# An antibody Fv against the HMA domain of copper-transporting ATPase 2

A helical methionine, with two other methionines and several acidic side chains nearby, marks this site on the HMA domain of rat copper-transporting ATPase 2. All structures and effects on binding here are computed judgments from a prediction model, not measurements.

Target sequence: RTAVLTITGIPRDSSVQPMEDMLSQMKGVQQIDISLAEGTGAVLYDPSVVSSDELRTAVEDMGFEVS

Starting Fv, numbered sequentially along each chain: VH: EVQLVQSGAEVKKPGASVKVSCKASGYTFTNYVMHWVRQAPGQGLEWIGYIFFAGGYTTYARKFQGRVTMTADTSTSTVYMELSSLRSEDTAVYYCARGLSPFSATFAYWGQGTLVTVSS VL: DVQVTQSPSSLSASVGDRVTITCRSSQSLQYSSGRNVLSWYLHKPGKAPQLLIYEASKRASGVPDRFSGSGSGTDFTLTISSLQPEDFATYYCQQGRRYPATFGQGTKVEIK

The two are predicted to dock like this:
């Protein structure tokens, strides 16, 4: 029961810890991997607890794109 | 029912600081960022910044960087906004506002406003 | 910073009139999901702003259906289909896609 949501276009000068902490507070989020070098992130989540649309909206509200 | 109740009006002299409070009720306080917005007399609305309680993360508009500090007390569901080195152009009504969703800048709920007057 | 500009800055209207206010953004407010992070607020002196429309076209809870929003990307419109006495106020558009969140200069709707 693990799905993946991909974040793209993360600026090189972004602060990783705030992103991880904010997303980790959402129930159903299991793991977050951010690569500033690639400008991408992966959010592993339980789709029975949080929907991909809810997670996409949260990521967009933080100012980031989802692919 | 979501409610945001702010502290009362303040009169300050230039160079002083002001700390405005915003007490939240009717929702899970720690799940949502809290924004602050102000309106100077005869002016439009101006976003100041937000605070997120987990980890105490803040984001401030560049104009206020270095003069504003936002804090929270989760035990009382209260957010504070402190603005230092006050000038006459800081005279405004200050609002706390909560987004429609946890991290959004779509301000669905507003405090009643706190008038801060800066005069010599 | 993303700037949003309203037009007109003021207008005079009578009860029952159709009112249209436009908002233009210096950058697209649309995510790849299709969401346009553009909101409209009503503001009266001595009161807190009231959210009317979010995501360009969605009506906030409790807002009468005479208020509607449209547009995408950079061009947005608020329409009040039949102006009521309580609608005389200042209206603001606001973008929330990029921080700092920014508001338009406002449109004051006055009684004719």
């Amino acid at each position: 029961r693990t799905a993946v949501l991909t974040i793209t276009g993360i600026p090189r000068d972004s602060s990783v810890q705030p992103m991880e902490d904010m997303l980790s507070q959402m129930k159903g989020v299991q793991q977050i991997d951010i690569s500033l070098a690639e400008g991408t992130g992966a959010v592993l989540y339980d789709p029975s607890v949080v929907s991909s649309d809810e997670l996409r909206t949260a990521v967009e509200d933080m100012g980031f794109e989802v692919s | 029912e979501v409610q945001l109740v702010q502290s009362g009006a303040e009169v300050k002299k230039p160079g002083a600081s002001v700390k405005v409070s915003c007490k939240a009720s009717g929702y899970t306080f720690t799940n949502y960022v809290m924004h602050w917005v102000r309106q100077a007399p005869g002016q439009g609305l101006e976003w100041i910044g937000y605070i997120f309680f987990a980890g105490g993360y803040t984001t401030y508009a560049r104009k206020f960087q270095g003069r504003v500090t936002m804090t929270a007390d989760t035990s009382t569901s209260t957010v504070y906004m402190e603005l230092s080195s006050l000038r006459s152009e800081d005279t405004a009504v200050y609002y706390c506002a909560r987004g429609l969703s946890p991290f959004s800048a779509t301000f669905a709920y507003w405090g009643q406003g706190t008038l801060v007057t800066v005069s010599s | 910073d993303v700037q949003v500009t309203q037009s007109p800055s003021s207008l005079s209207a009578s009860v029952g009139d159709r009112v249209t206010i436009t908002c233009r953004s210096s950058q697209s407010l649309q995510y790849s999901s299709g969401r346009n992070v553009l909101s409209w607020y009503l503001h009266k002196p001595g009161k807190a702003p009231q959210l009317l429309i979010y995501e360009a076209s969605k009506r906030a809870s409790g807002v009468p259906d005479r208020f509607s929003g449209s547009g995408s990307g950079t061009d947005f419109t608020l329409t009040i289909s039949s102006l009521q006495p309580e609608d005389f106020a200042t209206y603001y558009c606001q973008q929330g896609r990029r921080y700092p969140a920014t508001f338009g200069q406002g449109t004051k709707v006055e009684i004719k």

At the start, heavy-chain F52 and F103 lie against that methionine, target M22, while the light chain faces target E60, D61 and E65. Each variant is built on the running best.

## The methionine patch and its acidic border

Q: Does heavy-chain N31V+V33F with light-chain Y31R+G96S make the association less stable?

A: No, it is predicted to become more stable, and this variant becomes the running best. Heavy-chain F33 rests on target M22, which valine hardly reached, and heavy-chain V31 trades a hydrogen bond to target Q25 for packing. Light-chain R31 keeps the hydrogen bond to target E60's backbone but leaves target E65; light-chain S96 makes no lasting contact. Better methionine cover and a positive charge near the acids plausibly outweigh hydrogen bonds lost elsewhere, though no swap is isolated.

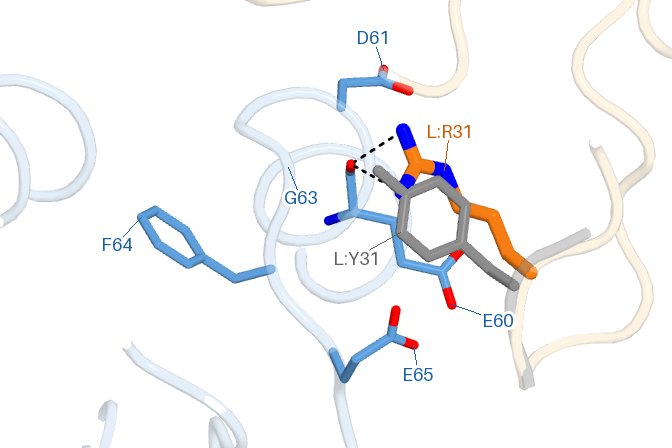
Light-chain Y31R, with the old side chain gray, the new one orange, and target residues including E60, D61 and E65 blue. These views use one predicted model apiece and draw its polar contacts as dashes; some don't hold up in repeat predictions, and the text doesn't count them.

Q: Which tag fits heavy-chain Y50W with light-chain R35Q: better, worse or tie?

A: Worse, by prediction. Heavy-chain W50 gains packing on target M22, but light-chain Q35 gives up arginine's salt bridges to target E60 and D61 and its contact with target T57. Light-chain R31 takes over both bridges, so the cost may lie in reduced positive charge or in tryptophan's bulk.

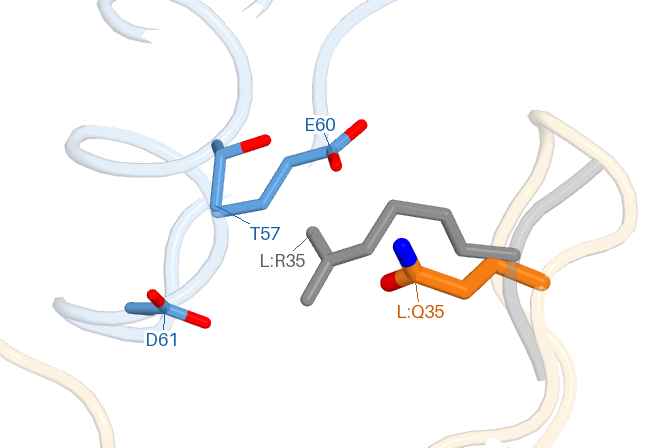
Light-chain R35Q beside target T57, E60 and D61.

Q: In what direction, if any, would heavy-chain F103R with light-chain S32K move binding?

A: Steeply downward, in the model. Heavy-chain F103, in CDR-H3, sits among target M22, M26, A58 and M62. Arginine bonds to target M22's backbone but loses target M26, and its charge probably suits this nonpolar patch poorly. Light-chain K32 also replaces a hydrogen bond to target E65 with simple packing.

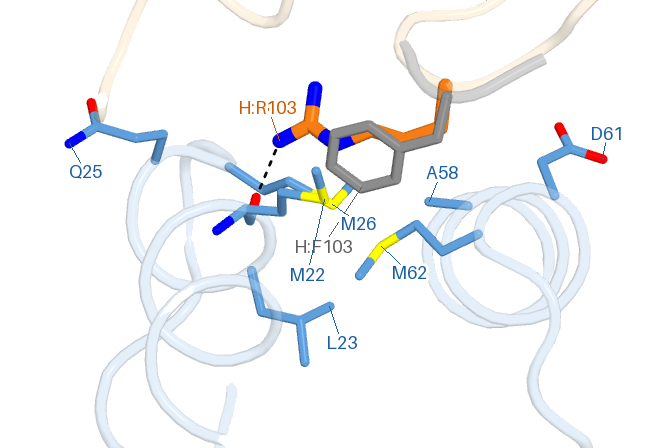
Heavy-chain F103R among target M22, M26, A58 and M62.

Q: Does heavy-chain V31L+F33I+F52H+S104L compromise binding relative to the running best?

A: Yes, predicted binding suffers badly. Heavy-chain L31 and H52 lose target Q25, and heavy-chain I33 only grazes target M22. Heavy-chain L104 touches target D61 as serine did. Thinner packing along the target's M22–Q25 stretch is a plausible cause.

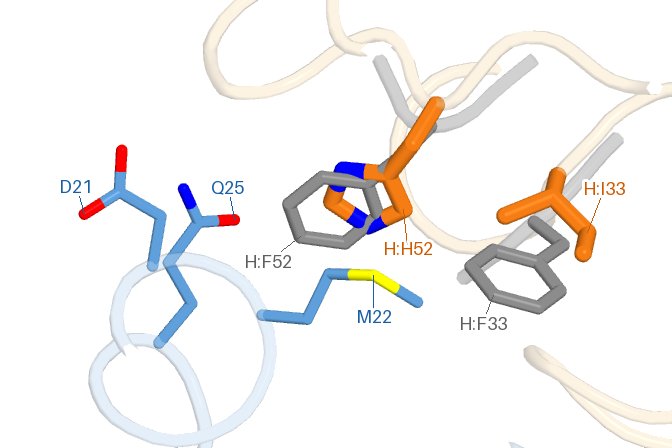
Heavy-chain F52H+F33I near target D21, M22 and Q25.

## The light-chain loops

Q: Would light-chain R31K+S33K be a gain or a loss for binding?

A: A large predicted loss. Light-chain K31 keeps arginine's contacts with target E60 and adds a salt bridge to target D61. Light-chain K33, however, abandons serine's hydrogen bonds to target E60 and lands beside target R56. Repulsion there is a likely contributor, since even an acidic surface can have a basic neighbour.

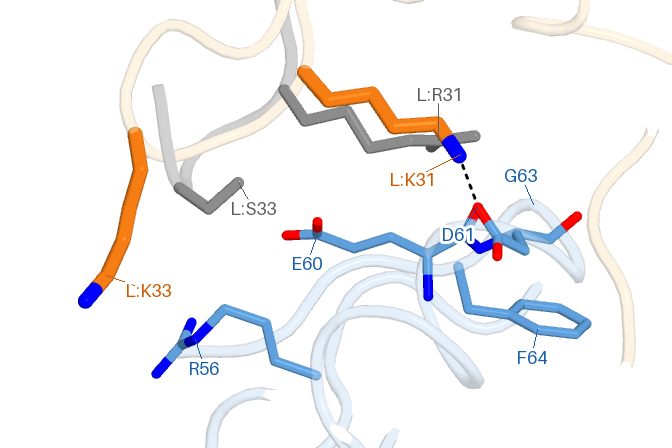
Light-chain R31K+S33K near target R56, E60 and D61.

Q: Is the interaction likely to be reinforced by light-chain R97Y?

A: Yes, it is predicted to be reinforced, and the swap is carried forward. This CDR-L3 arginine pairs with target E65 in the starting design but only brushes it in the running best, and tyrosine has no stable contact. Light-chain R31 gains a salt bridge to target D61, so the benefit may be indirect; tyrosine's own contacts do not explain it.

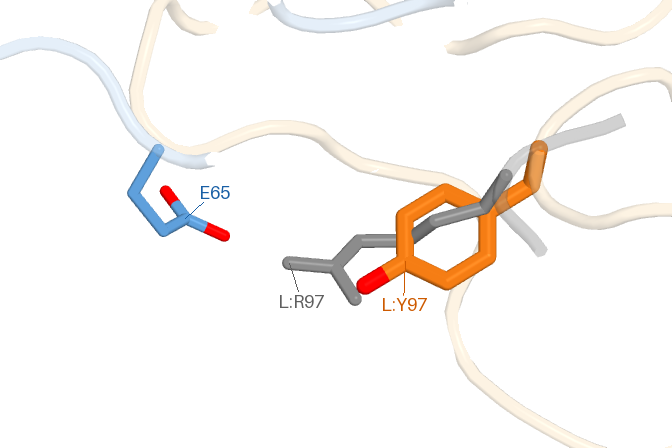
Light-chain R97Y with target E65.

## CDR-H3 and the surrounding loops

Q: Does heavy-chain Y57T+S101K+F103Y with light-chain R31N make the association less stable?

A: Yes, much less stable, as modelled. Heavy-chain T57 keeps a hydrogen bond to target D21 but loses the ring's packing on target P18, D21 and M22. Heavy-chain Y103 loses target M26, and light-chain N31 scarcely reaches the acids. A new salt bridge from heavy-chain K101 to target D61 apparently cannot repay these losses.

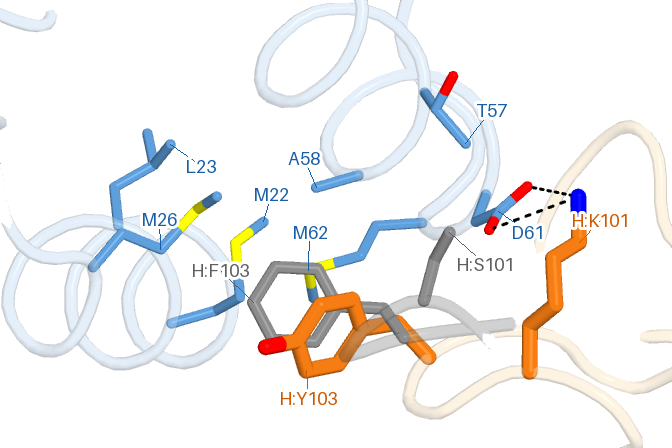
Heavy-chain F103Y+S101K among target M22, M26, D61 and M62.

Q: Is heavy-chain S104D with light-chain S32N better, worse or a tie?

A: Far worse, by computation. Light-chain N32 preserves the hydrogen bond to target E65 and adds packing. Heavy-chain D104 presses a negative charge against target D61, which serine only skimmed, making repulsion the likelier explanation.

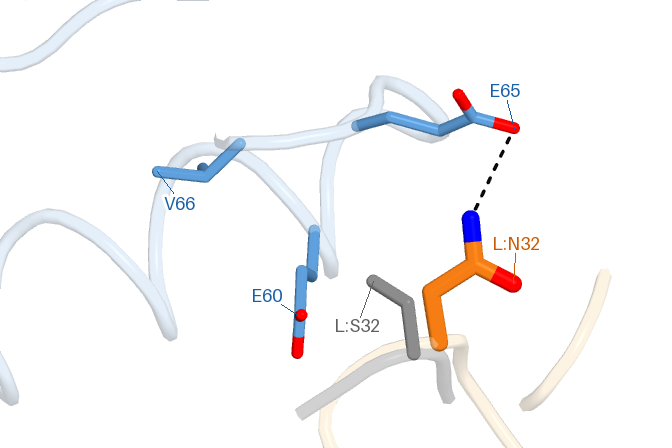
Light-chain S32N beside target E60, E65 and V66.

Q: Which way, if at all, would heavy-chain F33N move binding?

A: Sharply downward, the model predicts. The small polar side chain hardly reaches target M22, and heavy-chain Y57 lets go of target D21. Heavy-chain Y50 picks up contact with the methionine without rescuing the variant. This lone swap shows that the position matters, probably because an aromatic face packs well on methionine's sulfur and methyl group.

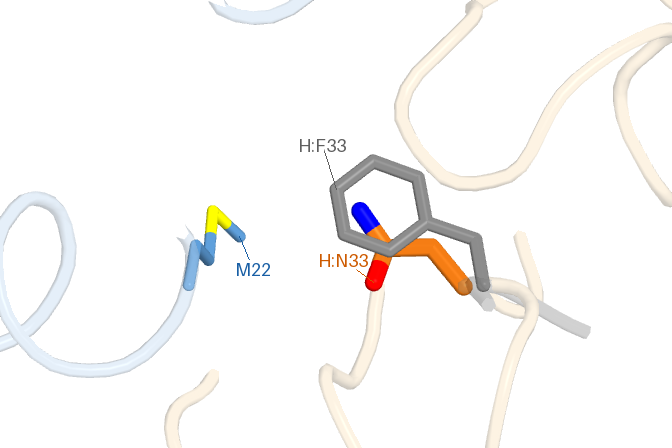
Heavy-chain F33N next to target M22.

Q: Does heavy-chain V31L+F103N compromise binding?

A: Yes, severely, in the prediction. Heavy-chain L31 still lies against target Q25. Heavy-chain N103 bonds to target A58's backbone but keeps only M62 of the three target methionines, and heavy-chain F33 and Y57 slip off target M22. A hydrogen bond seems a poor exchange for broad nonpolar contact.

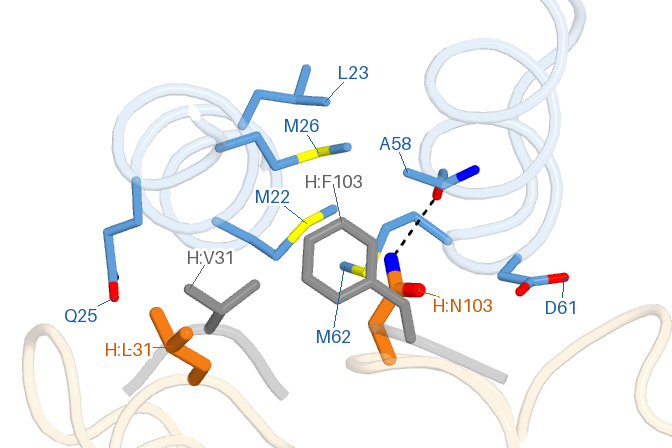
Heavy-chain F103N+V31L with target M22, Q25, M26, A58 and M62.

## The margins of CDR-L3 and CDR-H3

Q: Would light-chain R98K be a gain or a loss?

A: Neither, as computed, so the swap is not kept. Both side chains are positive and neither holds a contact with the target, which fits the tie.

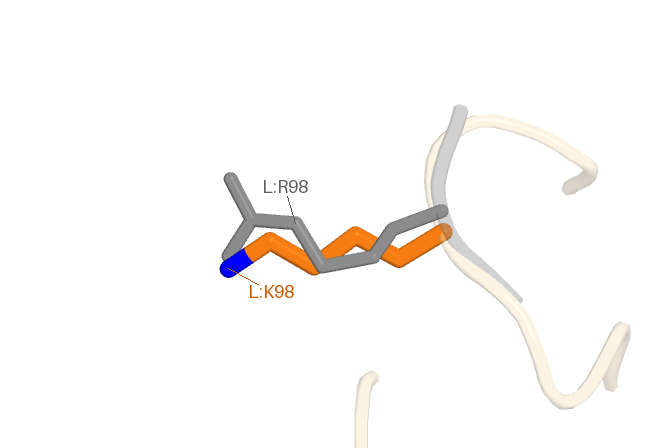
Light-chain R98K, with no target residue close enough to draw.

Q: Is heavy-chain S101G+T106S likely to reinforce the interaction?

A: No, it is expected to stay about as it is, and the running best stands. Glycine removes faint contacts with target T57 and D61, while heavy-chain position 106 stays clear of the target. Added heavy-chain packing on target M26 and D61 may offset the lost salt bridge between light-chain R31 and target D61.

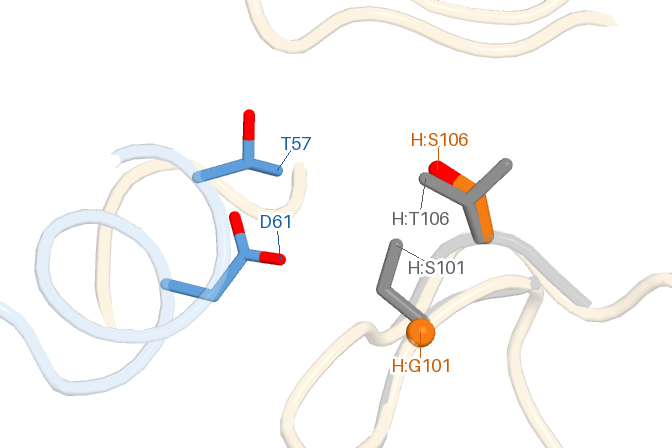
Heavy-chain S101G+T106S near target T57 and D61.

Q: Does heavy-chain S101G with light-chain R98K destabilize the association?

A: No, predicted stability rises slightly, and both swaps join the running best. Neither new residue holds on to the target. Heavy-chain F103 now reaches target L23, while light-chain R31 again loses its salt bridge. Glycine may let the loop settle differently, but each swap has also appeared in a tie, and the contacts do not clearly explain this small gain.

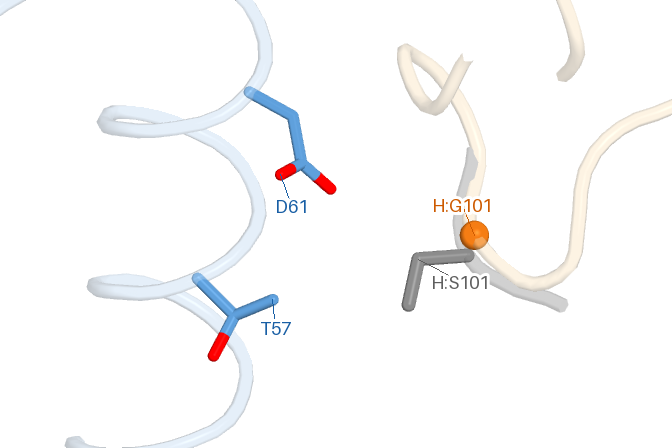
Heavy-chain S101G near target T57 and D61.

## Around target Q25

Q: Which tag suits heavy-chain V31N+F52D+A54G with light-chain Q30R: better, worse or tie?

A: Worse, by a wide predicted margin. All three heavy-chain positions give up packing on target Q25, although heavy-chain D52 and the backbone of heavy-chain G54 hydrogen-bond to it. The aspartate also puts a charge against target M22, and light-chain R30 has no steady partner. This stretch appears to prefer nonpolar cover to extra hydrogen bonds.

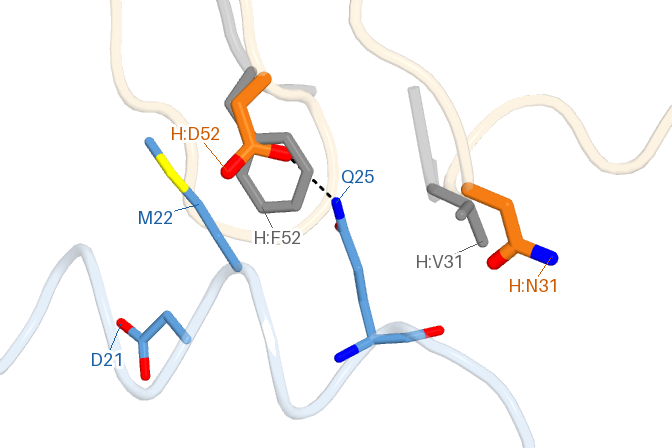
Heavy-chain F52D+V31N beside target D21, M22 and Q25.

Q: In what direction, if any, would heavy-chain V31F+S104Y move binding?

A: Far downward, as modelled. Heavy-chain F31 meets target Q25 through a backbone hydrogen bond instead of packing, and heavy-chain Y104 leans on target D61. Heavy-chain A54, Y57 and F103 lose target Q25, M22 and L23, respectively. Despite new light-chain contacts, the larger rings may disturb the heavy chain's fit.

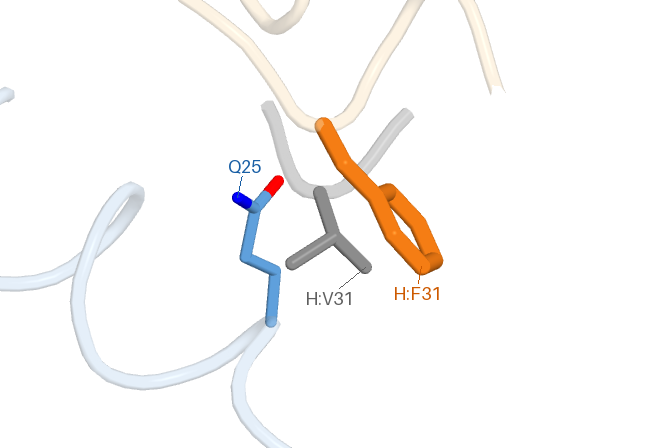
Heavy-chain V31F beside target Q25.

## The whole interface

The overall best carries heavy-chain N31V+V33F+S101G and light-chain Y31R+G96S+R97Y+R98K. It is predicted to bind far better than the start, and its interface is modelled with confidence.

Final sequence: VH: EVQLVQSGAEVKKPGASVKVSCKASGYTFTVYFMHWVRQAPGQGLEWIGYIFFAGGYTTYARKFQGRVTMTADTSTSTVYMELSSLRSEDTAVYYCARGLGPFSATFAYWGQGTLVTVSS VL: DVQVTQSPSSLSASVGDRVTITCRSSQSLQRSSGRNVLSWYLHKPGKAPQLLIYEASKRASGVPDRFSGSGSGTDFTLTISSLQPEDFATYYCQQSYKYPATFGQGTKVEIK

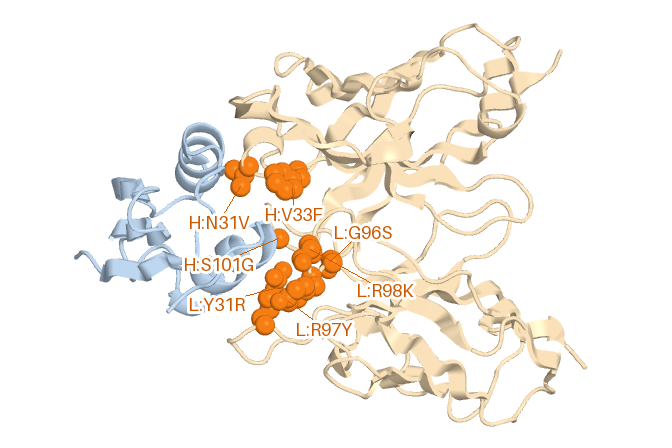
The final complex, with the target pale blue, the binder pale orange and side chains that differ from the start as orange spheres.

The predictions favor aromatic cover for the methionines: heavy-chain F103 among target M22, L23, M26, A58 and M62, and heavy-chain F33, F52 and Y57 around target M22, with the tyrosine also bonding to target D21. Compact nonpolar heavy-chain V31 and A54 suit target Q25.

At the acidic border, they favor light-chain R31 and R35 near target E60 and D61, with small hydrogen-bonding light-chain S32 and S33 facing target E65 and E60.

They disfavor polar or charged replacements for the aromatics, larger side chains at heavy-chain positions 31 and 104, an acid beside target D61 and a lysine beside target R56. Apart from heavy-chain F33N, these warnings rest on combined swaps, so they are firmer as a pattern than at any single position.